A small helical protein that binds a bacterial winged helix-turn-helix DNA-binding protein must match a surface where charged, aromatic and aliphatic groups lie side by side. Covering any of them displaces water, and the problem is to choose side chains that repay that cost.

Target sequence: MKCEKCGATITNESDAYSYGGQTLCEDCYLDIVAAPKTCDPWAVHSAKNLSQDKPLLTPLQEKIMSIIKERGPVTAEDICQTLGITESEFRTNFAPLRHMELARACKVGNKVCYTLFDR

Starting binder, 66 residues: SRLEILERIRLLRYAKYYVEDWYYYAYEQGINEQHPYYSIVYNEYETAMRIIYRRLDEAFEELENQ

Folding the sequences together gives this model.
């Protein structure tokens, strides 16, 4: 069989992966599932100074990052409690930090926590 | 080369972080065992993690044999 994305021959059925109704090779599967989405051209332009200094963060995002750096891994509950914000406010402000690769979700024991991206 | 293997390990670690992030972030937002899409999301997570760990093991073995 052949990969429906790149055309590579898949010799063993156990090396074929199903995604969105397509049969994929392992490399194409990882490219979709384990990589960032295609970047938004406007987001790239908005972040044009990343190589010169750290991404520009709102004051709230800086406070979120400080807590994560100091106490990470930490729960959303602890962050929200510390900052006096709602979960909705946390999610809105945290999503860009994920896309910038500054912070990420992880699991510690039975809890979802937030940590530095490269930790 | 040793540098090529180390770069491959670095890229696989980032792939792992991306998979863990989107899975657990979604989980906390309600894509948990009660959600109708959970079995699909979990299968994608589990499959990707299995591939990444296998490739990491292979890369570490190659590094050890340098």
């Amino acid at each position: 069989m052949k990969c429906e994305k790149c055309g590579a021959t898949i010799t063993n059925e156990s090396d074929a992966y199903s995604y969105g109704g397509q049969t994929l090779c392992e490399d194409c599967y990882l490219d979709i599932v384990a990589a960032p989405k295609t970047c938004d051209p406007w987001a790239v332009h908005s972040a044009k100074n990343l190589s010169q200094d750290k991404p520009l963060l709102t004051p709230l995002q800086e406070k979120i990052m400080s807590i994560i750096k100091e106490r990470g891994p930490v729960t959303a509950e602890d962050i929200c409690q510390t900052l006096g914000i709602t979960e909705s406010e946390f999610r809105t402000n945290f999503a860009p930090l994920r896309h910038m690769e500054l912070a990420r979700a992880c699991k510690v024991g039975n809890k979802v926590c937030y940590t530095l991206f490269d930790r | 080369s040793r540098l090529e293997i180390l770069e491959r390990i670095r890229l696989l670690r980032y792939a792992k972080y991306y998979v863990e992030d989107w899975y657990y972030y979604a989980y906390e937002q309600g894509i948990n065992e009660q959600h109708p899409y959970y079995s699909i999301v979990y299968n994608e997570y589990e499959t990707a993690m299995r591939i990444i760990y296998r490739r990491l093991d292979e890369a570490f073995e190659e590094l050890e044999n340098q």

All structures and outcomes here are computed predictions about the interface, not measurements. Each mutant is made from the current lead, initially the starting binder, and compared with it.

## Mutant 1: D21W

D21W, in binder helix 1, confers greatly diminished predicted binding. Aspartate forms a salt bridge with target R98, touches R104 and hydrogen-bonds to the A105 backbone. Bulky, neutral tryptophan probably cannot reproduce this arrangement, and the mutant has no reliable placement.

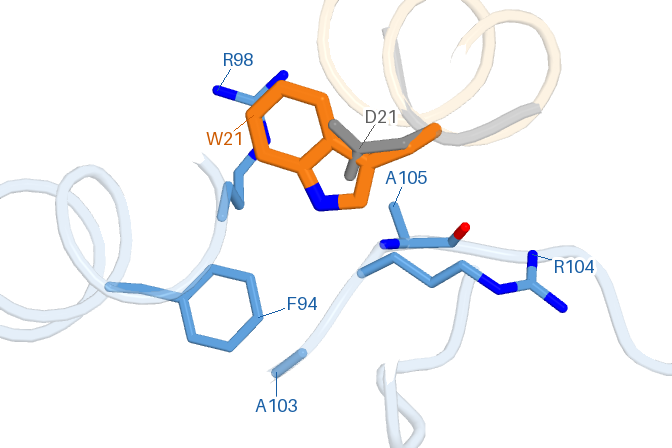
D21W overlaid on the earlier pose, with the old side chain gray, the new one orange and target residues, including R98, R104 and A105, blue. These views use one predicted model apiece and draw its polar contacts as dashes; the text goes by what most predictions agree on, which may be fewer bonds.

## Mutant 2: A15E

After A15E, in helix 1, predicted affinity is far lower. Alanine only grazes target A34, and with glutamate the docking becomes uncertain. There may be little room here for a larger, charged group.

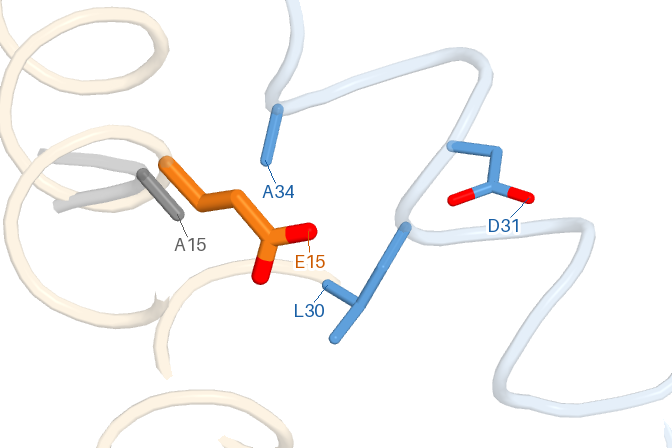
A15E overlaid on the earlier pose, near target L30, D31 and A34.

## Mutant 3: Y18R

Y18R, in helix 1, brings a predicted affinity gain and becomes the current lead. Arginine keeps tyrosine's contacts with target P36 and F117, while a salt bridge replaces the hydrogen bond to E101. Its long reach and flat, charged guanidinium group plausibly suit that carboxylate.

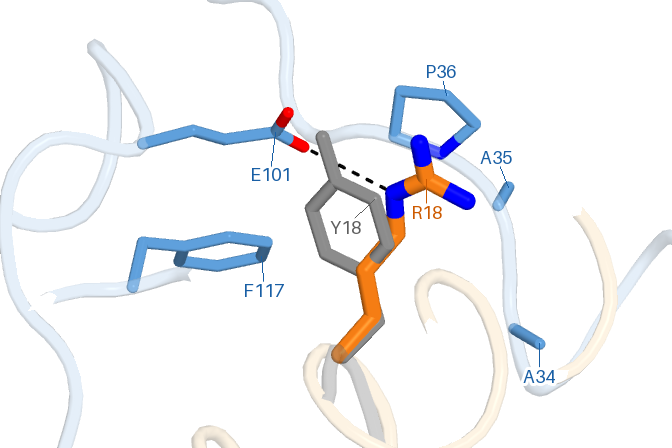
Y18R beside target P36, E101 and F117.

## Mutant 4: W22N

On this prediction, W22N would leave binding about the same, and it is not kept. Both residues hydrogen-bond from helix 1 to the target backbone at V33, and asparagine adds bonds at A35 and K37. Losses elsewhere, including binder I51 against target L30, may offset the additions.

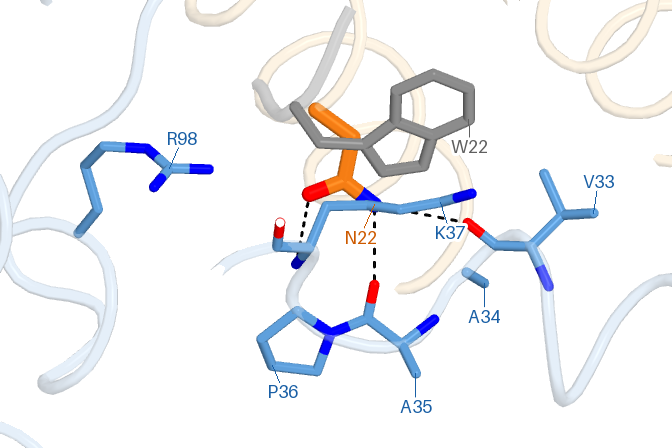
W22N beside target V33, A35 and K37.

## Mutant 5: E28F

E28F, in helix 1, weakens predicted affinity. Glutamate lies against target V112 and Y114 and hydrogen-bonds to the latter. Phenylalanine loses that bond but also reaches target A76 and R91. Binder Y24 loses contact with target V112, suggesting that the new ring crowds its neighbor.

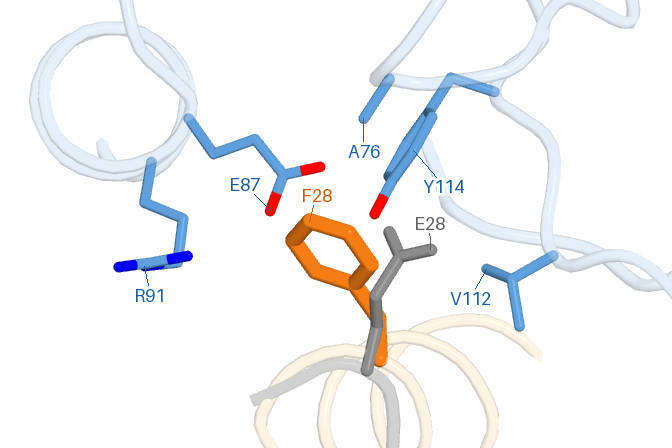
E28F among target A76, R91, V112 and Y114.

## Mutant 6: Y24E

Y24E, placed in the current lead, shifts predicted binding sharply for the worse. From helix 1, tyrosine covers target strand residues A105, C106, K107 and V112. Glutamate probably cannot replace that broad aromatic surface, and no dependable complex emerges.

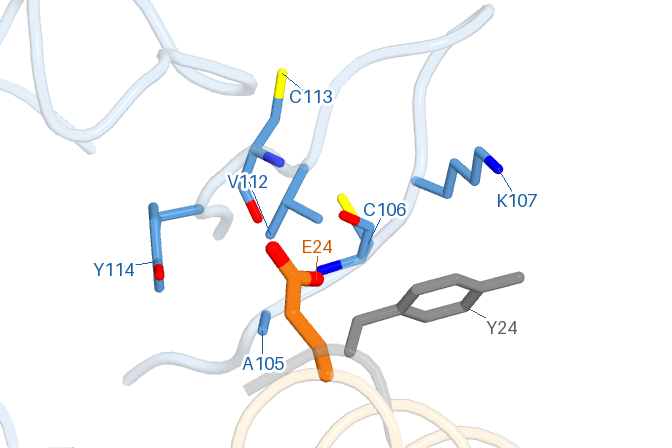
Y24E overlaid on the earlier pose, near target A105, C106, K107 and V112.

## Mutant 7: E20L

Judged against the current lead, E20L confers much poorer predicted binding. Leucine removes a salt bridge from helix 1 to target R104, which may explain why the binder's position becomes uncertain.

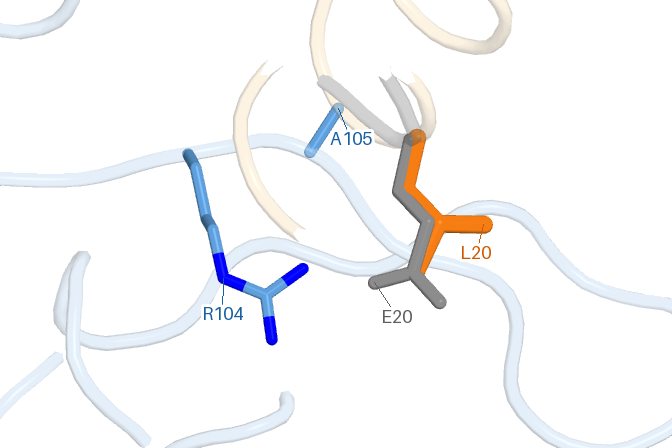
E20L overlaid on the earlier pose, near target R104 and A105.

## Mutant 8: R55Y

After R55Y, in helix 2, computed affinity is lower. Arginine pairs with target E26 and D27 and rests against L30, whereas tyrosine finds no lasting partner. The binder shifts, and helix 1 loses contacts with target V33, A34 and P36. The salt bridges thus appear to help position both helices.

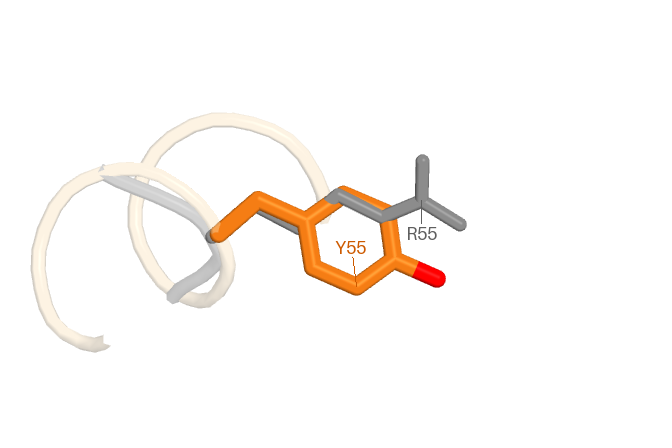
R55Y with the old binder overlaid on the new pose and no target residue near enough to draw.

## Mutant 9: R18G

R18G brings a large predicted affinity loss. Glycine has no side chain to meet target P36, E101 or F117, and its flexibility may also weaken the helix. The mutant cannot be placed with confidence.

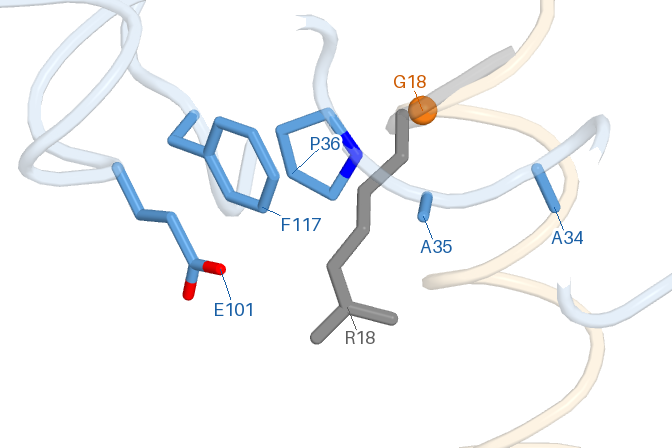
R18G with target P36, E101 and F117.

## Mutant 10: E20Y

On this prediction, E20Y would make binding far weaker. Tyrosine, like leucine, leaves the docking unresolved. Neither offers target R104 a negative charge, which points to the salt bridge as the important feature.

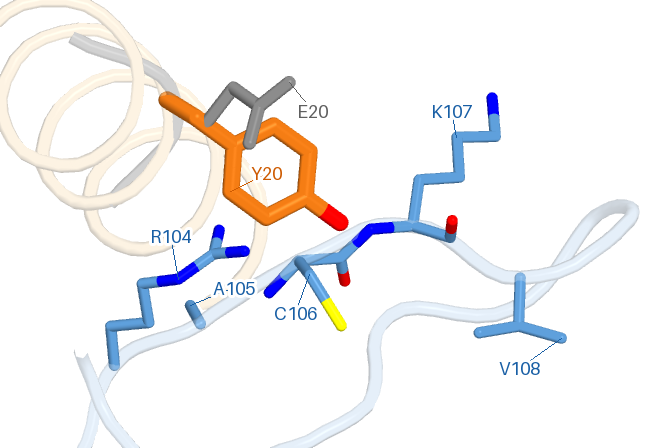
E20Y overlaid on the earlier pose, near target R104, C106 and K107.

## Mutant 11: R18I

R18I greatly weakens modelled affinity. Isoleucine touches target A34, A35, P36 and F117 but cannot pair with E101, and binder Y14, Y17 and Y25 lose some packing. Nonpolar contact seems a poor substitute for arginine, even though binder Y14 now hydrogen-bonds to target E101.

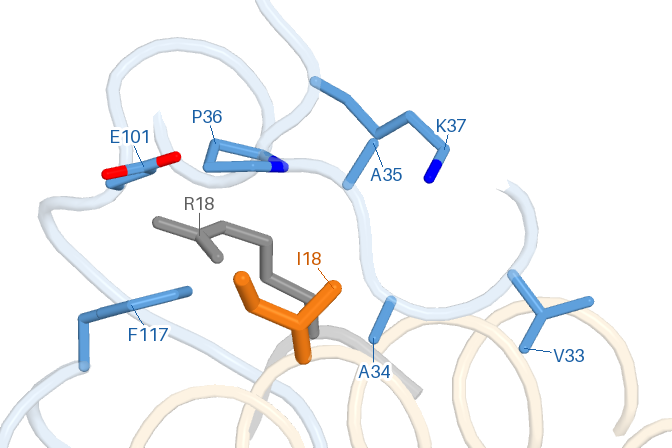
R18I among target A34, A35, P36, E101 and F117.

## Mutant 12: E28K

In the current lead, E28K shifts predicted binding very unfavorably. Glutamate's contacts with target V112 and Y114 give way to an ill-defined complex. Lysine may be repelled by basic target residues in this region, such as R91.

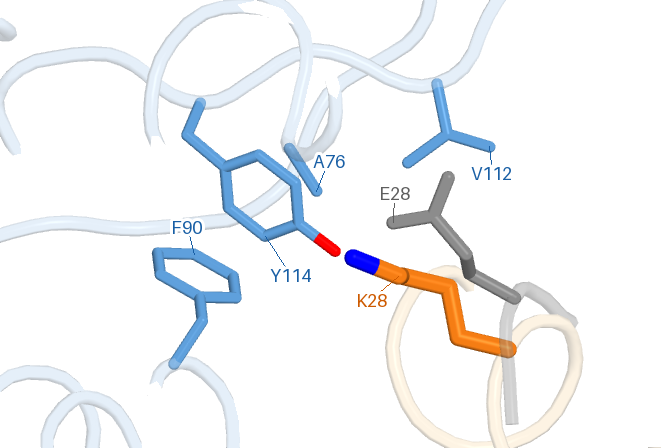
E28K overlaid on the earlier pose, near target A76, V112 and Y114.

## Mutant 13: E44V

E44V, in helix 2, confers improved predicted binding and joins Y18R in the current lead. Valine preserves the contact with target Y19 and adds one with target V33. This aromatic and aliphatic patch probably accepts a compact nonpolar group more readily than a carboxylate, which is costly to strip of water.

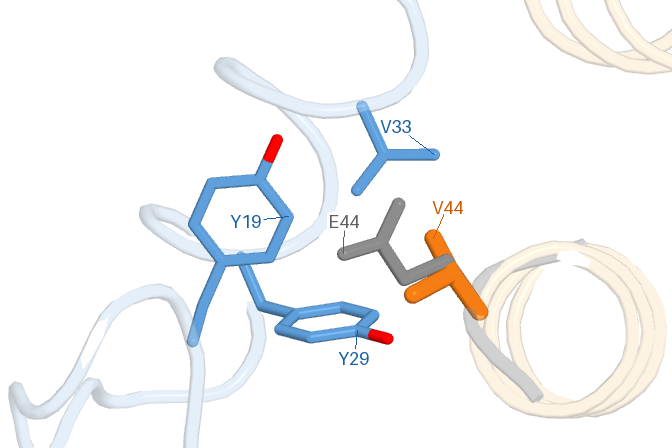
E44V beside target Y19, Y29 and V33.

## Mutant 14: D21Q

After D21Q, expected affinity is far lower. In the current lead, aspartate forms salt bridges with both target K37 and R98. Glutamine is polar but longer and neutral, and gives no trustworthy placement. Together with D21W, this suggests a need for negative charge, short reach or both.

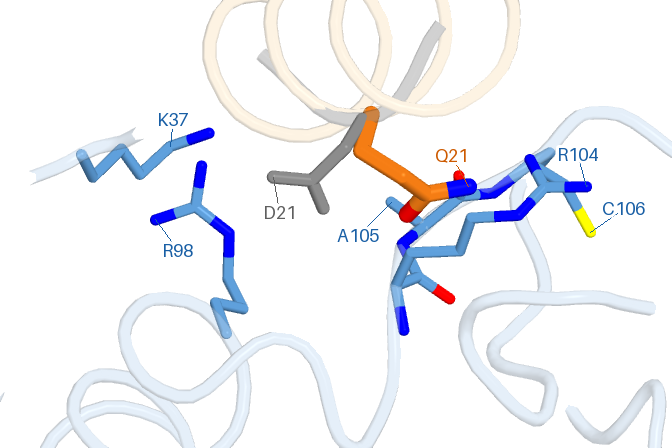
D21Q overlaid on the earlier pose, near target K37, R98, R104 and A105.

## Mutant 15: E28K

E28K, now in the lead carrying V44, gives a large predicted affinity loss. Glutamate still meets target V112 and Y114, and lysine again leaves the docking uncertain. The improvement on helix 2 apparently cannot compensate for this charge reversal.

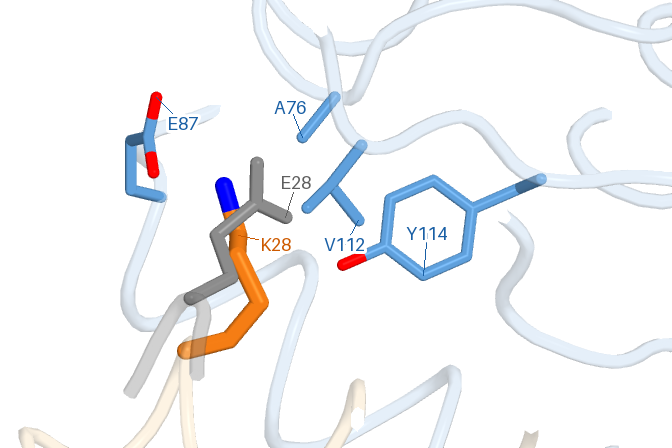
E28K overlaid on the earlier pose, near target E87, V112 and Y114.

## Mutant 16: E28A

On this prediction, E28A would make little difference to binding, so the lead keeps glutamate. Alanine retains contact with target V112 but gives up Y114. That hydrogen bond therefore looks dispensable, and the phenylalanine and lysine penalties more likely reflect added bulk or positive charge.

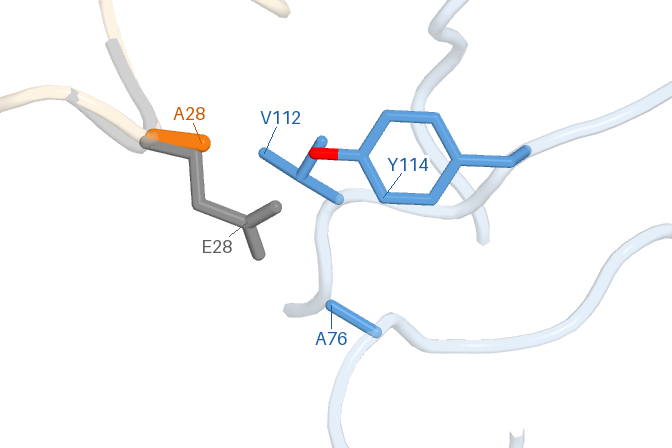
E28A with target A76, V112 and Y114.

## Mutant 17: R18K

R18K severely weakens predicted affinity. Lysine retains the contacts with target A34 and P36 and the salt bridge to E101, so local contacts do not explain the drop. Binder D21 does lose its salt bridge to target K37, suggesting that arginine's shape supports the surrounding network.

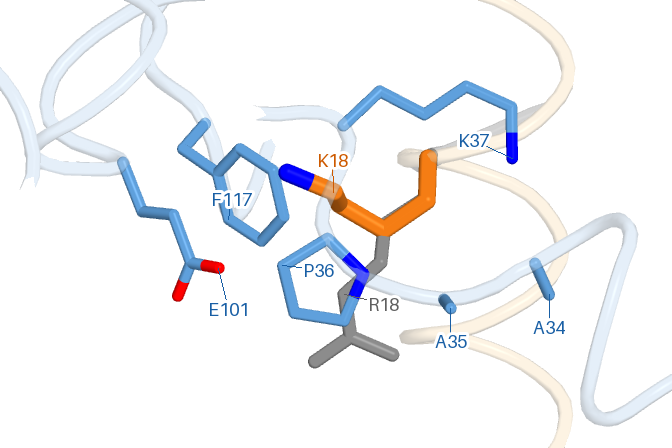
R18K among target A34, P36, K37, E101 and F117.

## Mutant 18: R18S

Placed in the current lead, R18S shifts predicted binding steeply downward. Serine hydrogen-bonds to the target backbone at A34 and A35 instead of pairing with E101. The binder moves, and its Y14 and Y17 lose contacts with target R104, F117 and D118, perhaps because serine is too short to brace the original arrangement.

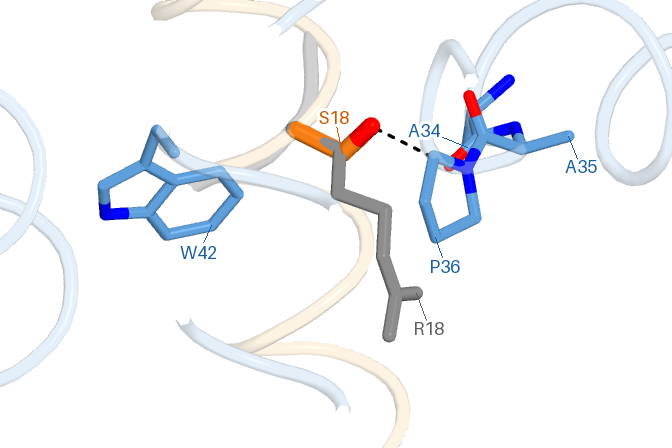
R18S with the old binder overlaid on the new pose, near target A34, A35 and P36.

## Mutant 19: R18V

Against the current lead, R18V confers greatly diminished predicted binding. Valine touches only target A34, giving up P36 and E101. The binder shifts, and its Y14 and Y17 leave target F117, again consistent with a need for arginine's reach and shape.

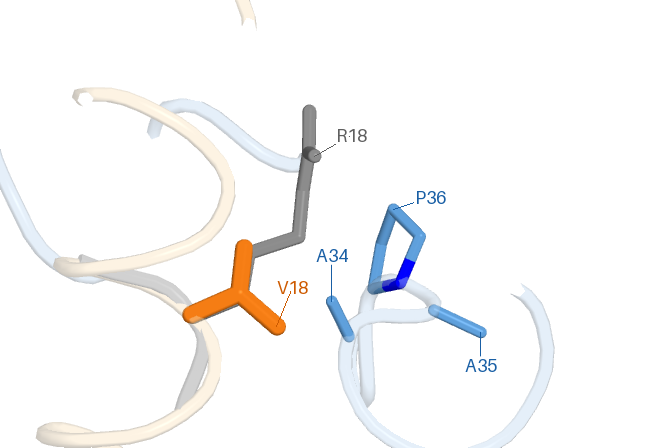
R18V with the old binder overlaid on the new pose, near target A34, A35 and P36.

## What this target wants

The best design carries Y18R+E44V. It is predicted to bind far better than the starting binder, through a confidently modelled interface.

Final sequence: SRLEILERIRLLRYAKYRVEDWYYYAYEQGINEQHPYYSIVYNVYETAMRIIYRRLDEAFEELENQ

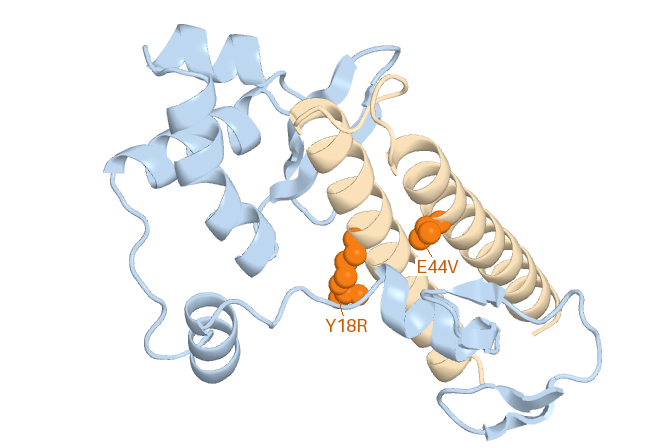
The final complex, with the target pale blue, the binder pale orange and the Y18R+E44V side chains as orange spheres.

On binder helix 1, the predictions favor precisely matched charges: R18 for target E101, E20 for target R104, and D21 for target K37 and R98. They also favor aromatic Y24 over the target's strands and a small residue at binder position 15. Binder Y14, Y17 and Y25 supply further contact, although they are never varied.

On helix 2, the predictions favor nonpolar V44 against target Y19 and V33, and R55 opposite target E26 and D27. Binder positions 22 and 28 allow some freedom, accepting asparagine and alanine respectively without a predicted gain.

The predictions argue against neutral replacements at binder positions 20 and 21, glutamate at 15 or 24, and a large ring or positive charge at 28. At position 18, every alternative tried falls short of arginine, including lysine, so matching the charge appears to be useful only when the shape also fits.